# A nanobody against a Corynebacterium DUF3887 protein

Let's begin with a single glutamate. It sits on a helix of our target, a DUF3887 domain-containing protein from Corynebacterium, and four side chains of our starting nanobody gather around it.

Here is the target: MTATKTTHIAELGEKFLRHIINGEEAETVSMISPKLRKALPWSTIYSVWEDVLTETGAFESFDDTQVTSLGGTRTKEPTSQKLLSKILGTSLVITTLKHEAGEWMARVAFDRHENVIGLLILPVDATEFPF

And here is the starting nanobody: QVQLVESGGGLVQAGDSLRLACAASGITFSSAAMGWFRQAPGKEREYIARINPKGDITYYADSVKGRYTISRDNAKNTAYLQMNSLKPEDTANYYCAAFTYEYEPNFFRTKKYWGQGTQVTVSS

This is the structural model for those sequences.
């Protein structure tokens, strides 16, 4: 039961990232919560992804994909974390993106309806992030 | 205003060493990843080396692995590229880059900044 739900959410997180990796605009946007689409338009996502490719080269694989609750993460940023921890039923997918010349930590937040409500692509050693 | 200023390029002979420096201003340097790229005439820009903000994770292109060392001094806001055993094929304009990170409520984005480049010429 819990393992099946966890596996499903992990697969959605990797699916979302795979759509970005493959440049699949419509598929990416369809997974994003309607409320977030103006704040996280495809042009922003694509620009972020292009910068990742510039810094570290081509994507190779995911590694160590994990699922947790958004409010139960190690990252307890006072303003952002406290606000986000009030969102009931949220999930956070955390995975490593392995690239030719570096690694990134990707964090994909989902609401209780399985729509994306947050995306972070950070250096693996980042110490400051909102979720 | 973000500025990256490279220095240390020049004309050297094959087998020589050079040390490039990239002095950064206008960013929180200790939170930025730093990279070195090069571009030879008629070739595409080549990724050479990257160092994370803390300085404990580095990456190198195969063409320079074992000969080049990237480092950083966060107290001086400066990244370095030590280039040993230089070869004529290392001749290029060398650019440093800084990668900074901005926090938004629902996403995180990266920004990149480039230096103007410093020429390294290796004669045989």
């Amino acid at each position: 039961m819990t393992a099946t739900k966890t596996t499903h959410i992990a697969e959605l997180g990797e699916k979302f990232l795979r759509h970005i990796i493959n440049g699949e605009e419509a598929e990416t946007v369809s997974m994003i919560s309607p409320k977030l689409r103006k704040a996280l338009p495809w042009s922003t996502i694509y620009s972020v992804w292009e910068d990742v490719l510039t810094e570290t080269g081509a994507f190779e694989s995911f590694d160590d994909t994990q699922v947790t609750s958004l409010g139960g993460t190690r990252t307890k940023e006072p303003t952002s974390q406290k606000l986000l921890s009030k969102i009931l039923g949220t999930s956070l997918v955390i995975t490593t993106l392995k690239h030719e010349a570096g690694e990134w930590m990707a964090r994909v937040a989902f609401d209780r309806h399985e729509n994306v409500i947050g995306l972070l692509i950070l250096p693996v050693d980042a110490t400051e992030f909102p979720f | 205003q973000v500025q990256l200023v490279e220095s240390g390029g020049g004309l050297v002979q094959a087998g020589d060493s050079l040390r490039l420096a990239c002095a950064a201003s206008g960013i929180t340097f200790s939170s930025a990843a730093m990279g070195w790229f090069r571009q030879a005439p008629g070739k595409e820009r080549e990724y050479i080396a990257r160092i994370n903000p803390k300085g404990d994770i580095t990456y190198y292109a195969d063409s320079v692995k074992g000969r080049y060392t990237i480092s950083r001094d966060n107290a001086k806001n400066t990244a370095y590229l030590q280039m040993n055993s230089l070869k004529p094929e290392d001749t290029a304009n060398y650019y440093c880059a800084a990668f900074t990170y901005e926090y938004e409520p629902n996403f995180f984005r990266t920004k990149k900044y480039w230096g103007q480049g410093t020429q390294v010429t290796v004669s045989s």

We number each chain sequentially, without an antibody numbering scheme. Every structure and every change in binding comes from a model's prediction, with nothing measured at the bench.

That glutamate is Glu55, and the nanobody meets it with framework Tyr47, CDR2 Arg50, and CDR3 Phe99 and Tyr101. Further along, CDR3 lies against the target's helices and the strand from Ile117 to Pro123. At each step we mutate the best design so far, the reference, and compare the result with it.

## Step 1: p.Thr110His

Our first mutation, p.Thr110His in CDR3, is predicted to be strongly beneficial. Threonine only grazes the target's Asp51, Trp104 and Ile121. Histidine packs against the first two and hydrogen-bonds to the backbone of the third, so a compact, polar ring seems to suit this gap between helix and strands. This becomes the reference.

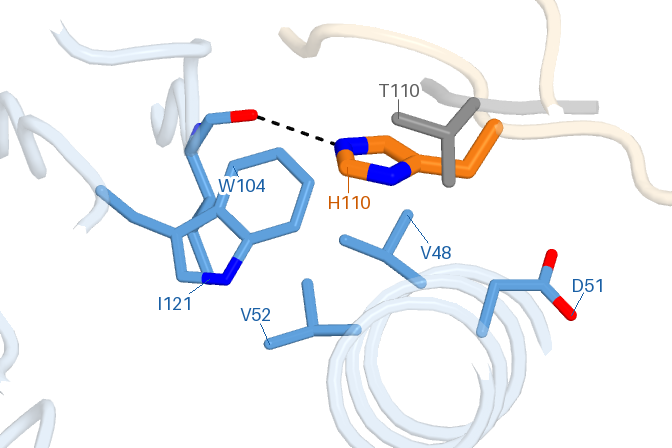
Here is p.Thr110His, old side chain gray and new one orange, with the target's Asp51, Trp104 and Ile121 among the residues in blue. These views use one predicted model apiece and draw its polar contacts as dashes; the text counts only contacts that most of the models share.

## Step 2: p.His110Tyr

With p.His110Tyr, we expect a far weaker binder. The model cannot place this variant reliably, so we have no new contacts to read. Tyrosine may be too long to reproduce histidine's packing and backbone hydrogen bond. We keep histidine.

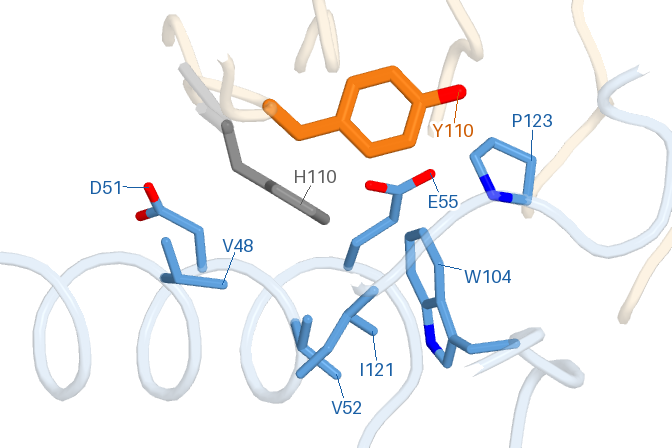
The p.His110Tyr variant is laid onto the earlier design's pose, near target Asp51, Trp104 and Ile121.

## Step 3: p.Arg50Gln + p.Tyr103Asn

The pair p.Arg50Gln + p.Tyr103Asn is predicted to bind worse. Glutamine finds the backbone of target Ala101 but gives up arginine's salt bridge to Glu55. In CDR3, asparagine keeps target Pro130 while losing Phe129 and the hydrogen bond to Glu128's backbone. Either loss could matter, and the reference stands.

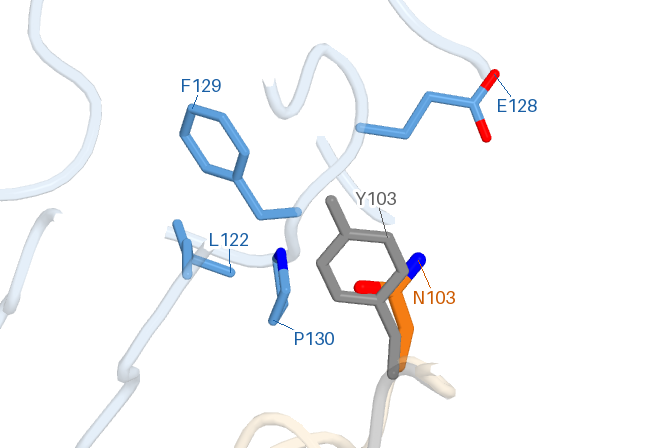
We see p.Tyr103Asn beside target Glu128, Phe129 and Pro130.

## Step 4: p.Phe108Tyr + p.His110Thr

Next, p.Phe108Tyr + p.His110Thr is predicted to be very harmful. No dependable pose emerges. Phe108 normally rests on target Leu120, Leu122 and Pro123, where a hydroxyl may be unwelcome, but undoing step 1 could explain the drop by itself. Neither mutation stays.

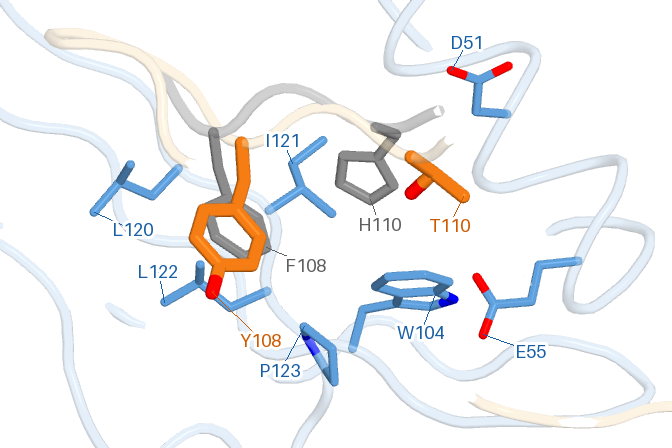
This view shows p.Phe108Tyr + p.His110Thr with target Asp51, Trp104, Leu120 and Leu122.

## Step 5: p.Asn106Leu + p.Phe107Tyr

For p.Asn106Leu + p.Phe107Tyr, both in CDR3, the prediction is better binding. Leucine trades asparagine's hydrogen bond to the backbone of target Ile117 for packing on Leu36 and Ala39, and the main-chain bond to Leu119 survives. Tyrosine covers target Leu40, Thr44 and Val48, just as phenylalanine does. Extra hydrophobic burial is plausible, though we cannot divide the credit. Both enter the reference.

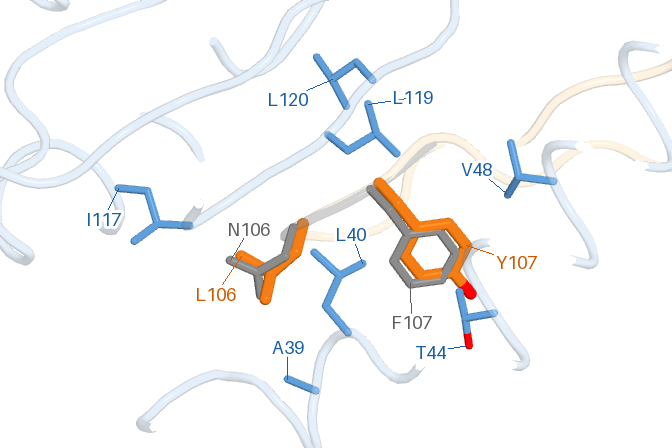
Here p.Asn106Leu + p.Phe107Tyr appears with target Ala39, Leu40, Thr44 and Val48.

## Step 6: p.Leu106Ile + p.Tyr107His

Changing both again, p.Leu106Ile + p.Tyr107His is predicted to be strongly deleterious. Isoleucine, branching closer to the backbone, loses target Leu36, and the smaller, more polar histidine loses Val48. Together they seem to cover this hydrophobic patch less well, so we discard them.

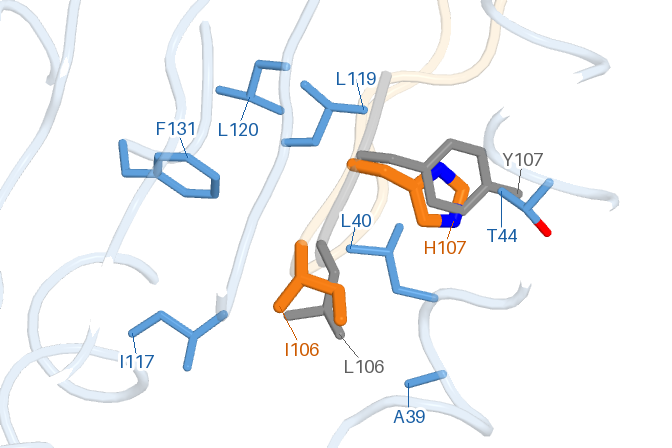
Target Ala39, Leu40 and Thr44 are drawn around p.Leu106Ile + p.Tyr107His.

## Step 7: p.Arg50Trp + p.Tyr107Trp

The double mutant p.Arg50Trp + p.Tyr107Trp is expected to be a much weaker binder. Its placement is uncertain, so we fall back on chemistry: tryptophan cannot replace arginine's salt bridge to target Glu55, and at binder position 107 it may crowd the helix bearing Thr44. The reference is unchanged.

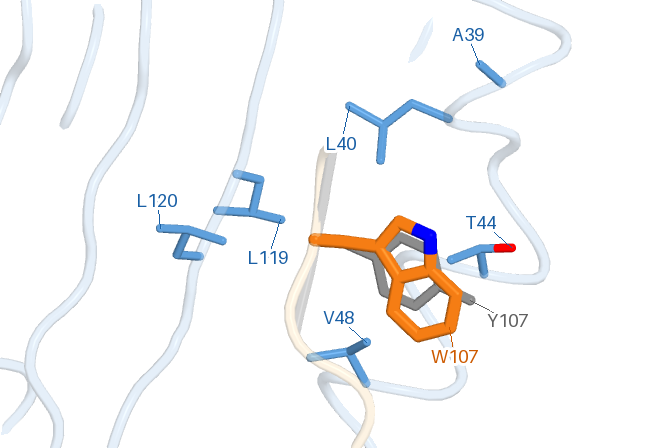
We look at p.Tyr107Trp with target Leu40, Thr44 and Val48.

## Step 8: p.Tyr101Leu + p.Tyr107Phe

Now take p.Tyr101Leu + p.Tyr107Phe, which is predicted to bind worse. Leucine retains target Pro123 but loses Trp104 and all contact with Glu55, including the hydrogen bond. Phenylalanine slips off target Leu40. Both tyrosines stay, though we cannot say which matters more.

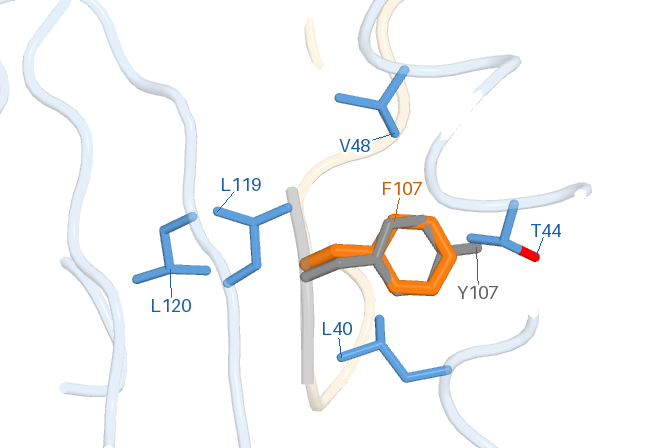
This is p.Tyr107Phe beside target Leu40, Thr44 and Val48.

## Step 9: p.Tyr59Ile + p.Phe108Val

The combination p.Tyr59Ile + p.Phe108Val is predicted to be harmful. In CDR2, isoleucine keeps target Ala101 and exchanges Glu100 for Gly102. Valine still touches target Leu120 and Leu122, although it offers less surface. Meanwhile our Tyr47 lets go of target Glu55 and Thr56, suggesting a shifted fit. We drop both.

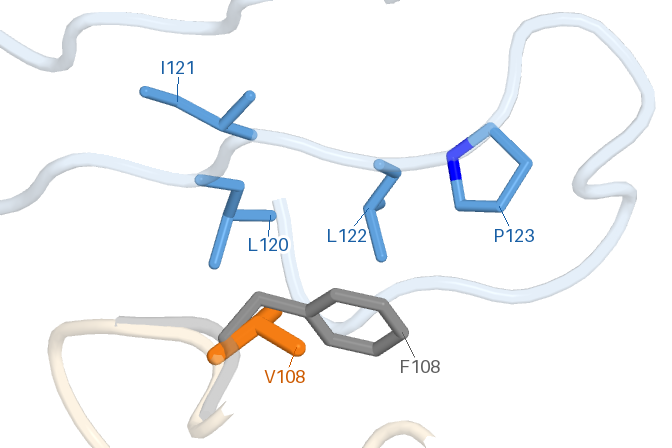
Here p.Phe108Val is shown against target Leu120 and Leu122.

## Step 10: p.Leu106Asn + p.Lys112Pro

Together, p.Leu106Asn + p.Lys112Pro is predicted to be roughly neutral. Asparagine gives up target Leu36 and Ala39 but recovers its hydrogen bond to Ile117's backbone. Proline, late in CDR3, replaces the salt bridge to target Asp51 with simple packing. Neither leucine nor that salt bridge looks essential, unless the effects cancel. We keep the reference.

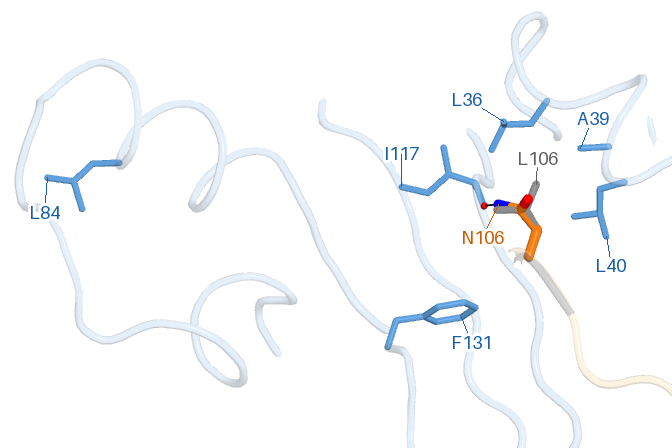
Target Leu36, Ala39 and Ile117 accompany p.Leu106Asn.

## Step 11: p.Leu106Asn + p.Phe108Tyr

From p.Leu106Asn + p.Phe108Tyr, we expect a weaker binder. Asparagine makes the same trade as before, and tyrosine keeps target Leu120 and Leu122. Since asparagine was tolerated in step 10, suspicion falls on a hydroxyl beside those leucines, but this pairing does not isolate it. Neither is adopted.

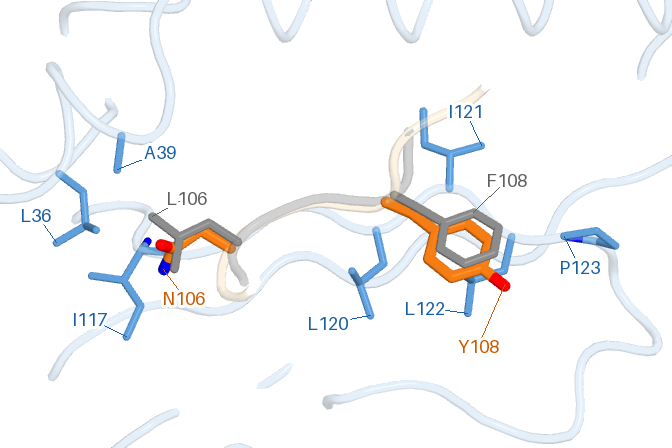
We see p.Leu106Asn + p.Phe108Tyr with target Leu36, Ile117, Leu120 and Leu122.

## Step 12: p.Arg50Gln + p.His110Leu

With p.Arg50Gln + p.His110Leu, the nanobody is predicted to bind far worse. The model offers no trustworthy complex. Glutamine lacks the charge that complements target Glu55, and leucine's side chain cannot hydrogen-bond to Ile121's backbone, so we may be removing two anchors at once. The reference holds.

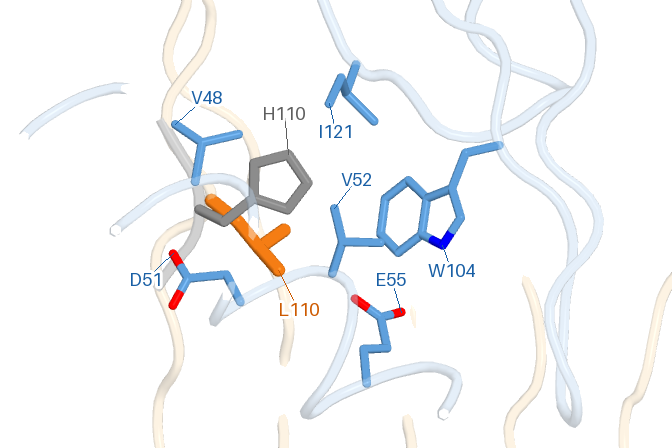
This view places p.His110Leu among target Asp51, Trp104 and Ile121.

## Step 13: p.Arg50Asn + p.Leu106Ala

The mutations p.Arg50Asn + p.Leu106Ala are predicted to be deleterious. Asparagine hydrogen-bonds to the backbones of target Glu55 and Ala101, but the salt bridge goes, as does our Tyr47's hold on Glu55. Alanine keeps only the main-chain bond to target Leu119. The new hydrogen bonds apparently cannot offset these losses, and we leave both behind.

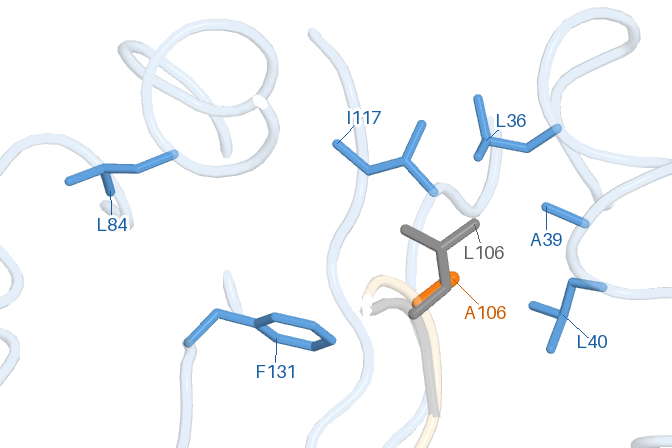
Here is p.Leu106Ala with target Leu36, Ala39 and Ile117.

## Step 14: p.Asn52His + p.Phe108Tyr

For p.Asn52His + p.Phe108Tyr, the prediction is much worse binding. CDR2 position 52 only brushes target Asp125 with either side chain, and tyrosine keeps target Leu120 and Leu122. Our Tyr47 again loses target Glu55 and Thr56, but the mutated residues' own contacts do not explain so large a drop. We retain the reference.

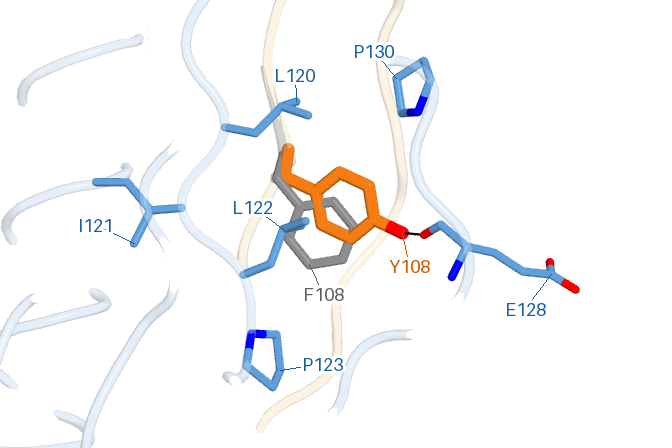
We see p.Phe108Tyr near target Leu120, Leu122 and Pro130.

## Step 15: p.Phe99Tyr + p.Tyr107His

The pair p.Phe99Tyr + p.Tyr107His is predicted to be very harmful. Tyrosine keeps target Glu55 but loses Thr54, while histidine holds only Thr44, abandoning Leu40 and Val48. Our Lys112 also loses its salt bridge. As in step 6, histidine may be too small and polar for this patch. Neither mutation is kept.

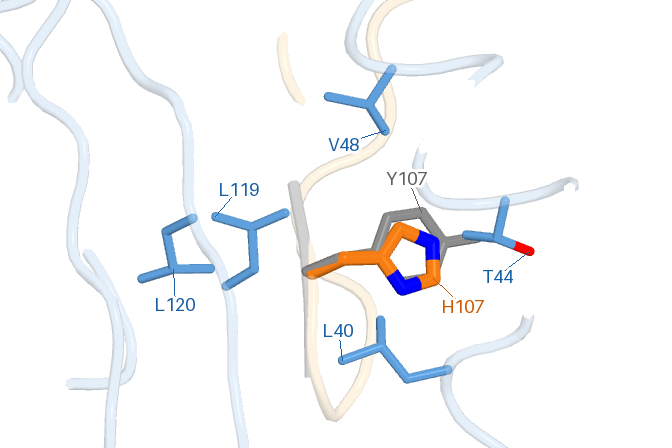
Target Leu40, Thr44 and Val48 are shown with p.Tyr107His.

## Step 16: p.Ile57Lys + p.Phe108Ile

With p.Ile57Lys + p.Phe108Ile, we expect a stronger binder. CDR2 position 57 goes from no steady contact to a glancing one with target Val124. Isoleucine keeps target Leu120 and Leu122 and adds Pro130, while our Leu106 gains Leu83. Better nonpolar packing could explain this, as could lysine's charge near an acidic target loop. Both are carried forward.

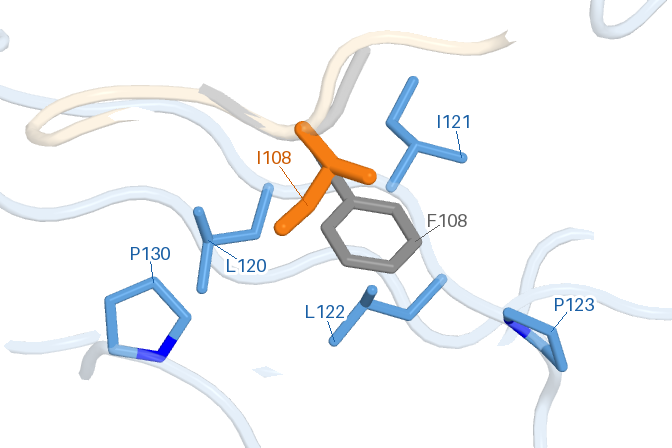
Here p.Phe108Ile appears with target Leu120, Leu122 and Pro130.

## What this target wants

Our best design carries p.Ile57Lys + p.Asn106Leu + p.Phe107Tyr + p.Phe108Ile + p.Thr110His. It has a confidently modelled interface and is predicted to bind far better than the start.

Its sequence is: QVQLVESGGGLVQAGDSLRLACAASGITFSSAAMGWFRQAPGKEREYIARINPKGDKTYYADSVKGRYTISRDNAKNTAYLQMNSLKPEDTANYYCAAFTYEYEPLYIRHKKYWGQGTQVTVSS

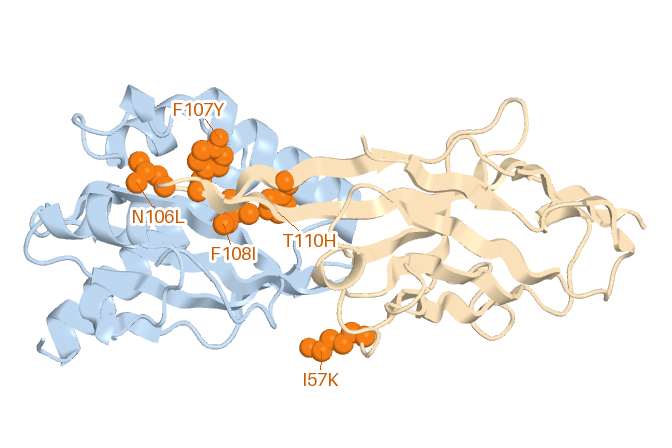
The whole final complex shows the target in pale blue and the nanobody in pale orange, with changed side chains as orange spheres.

So what do the predictions favor? Most clearly, histidine at binder position 110, packing on target Asp51 and Trp104 and hydrogen-bonding to Ile121's backbone. Threonine and tyrosine each fare far worse there.

The remaining lessons come from paired mutations, so hold them more loosely. Around target Glu55, the predictions favor keeping Arg50's positive charge and the hydrogen bonds from Tyr47 and Tyr101. Every variant that replaces that arginine is predicted to bind worse.

Along CDR3, they favor leucine or asparagine at 106, with its main chain bonded to target Leu119, and tyrosine at 107, spanning target Leu40, Thr44 and Val48. Position 108 seems to want a sizeable nonpolar side chain, isoleucine or phenylalanine, over target Leu120 and Leu122.

They argue against histidine or tryptophan at 107, tyrosine or valine at 108, and any change that loosens the nanobody's hold on the target glutamate where we began.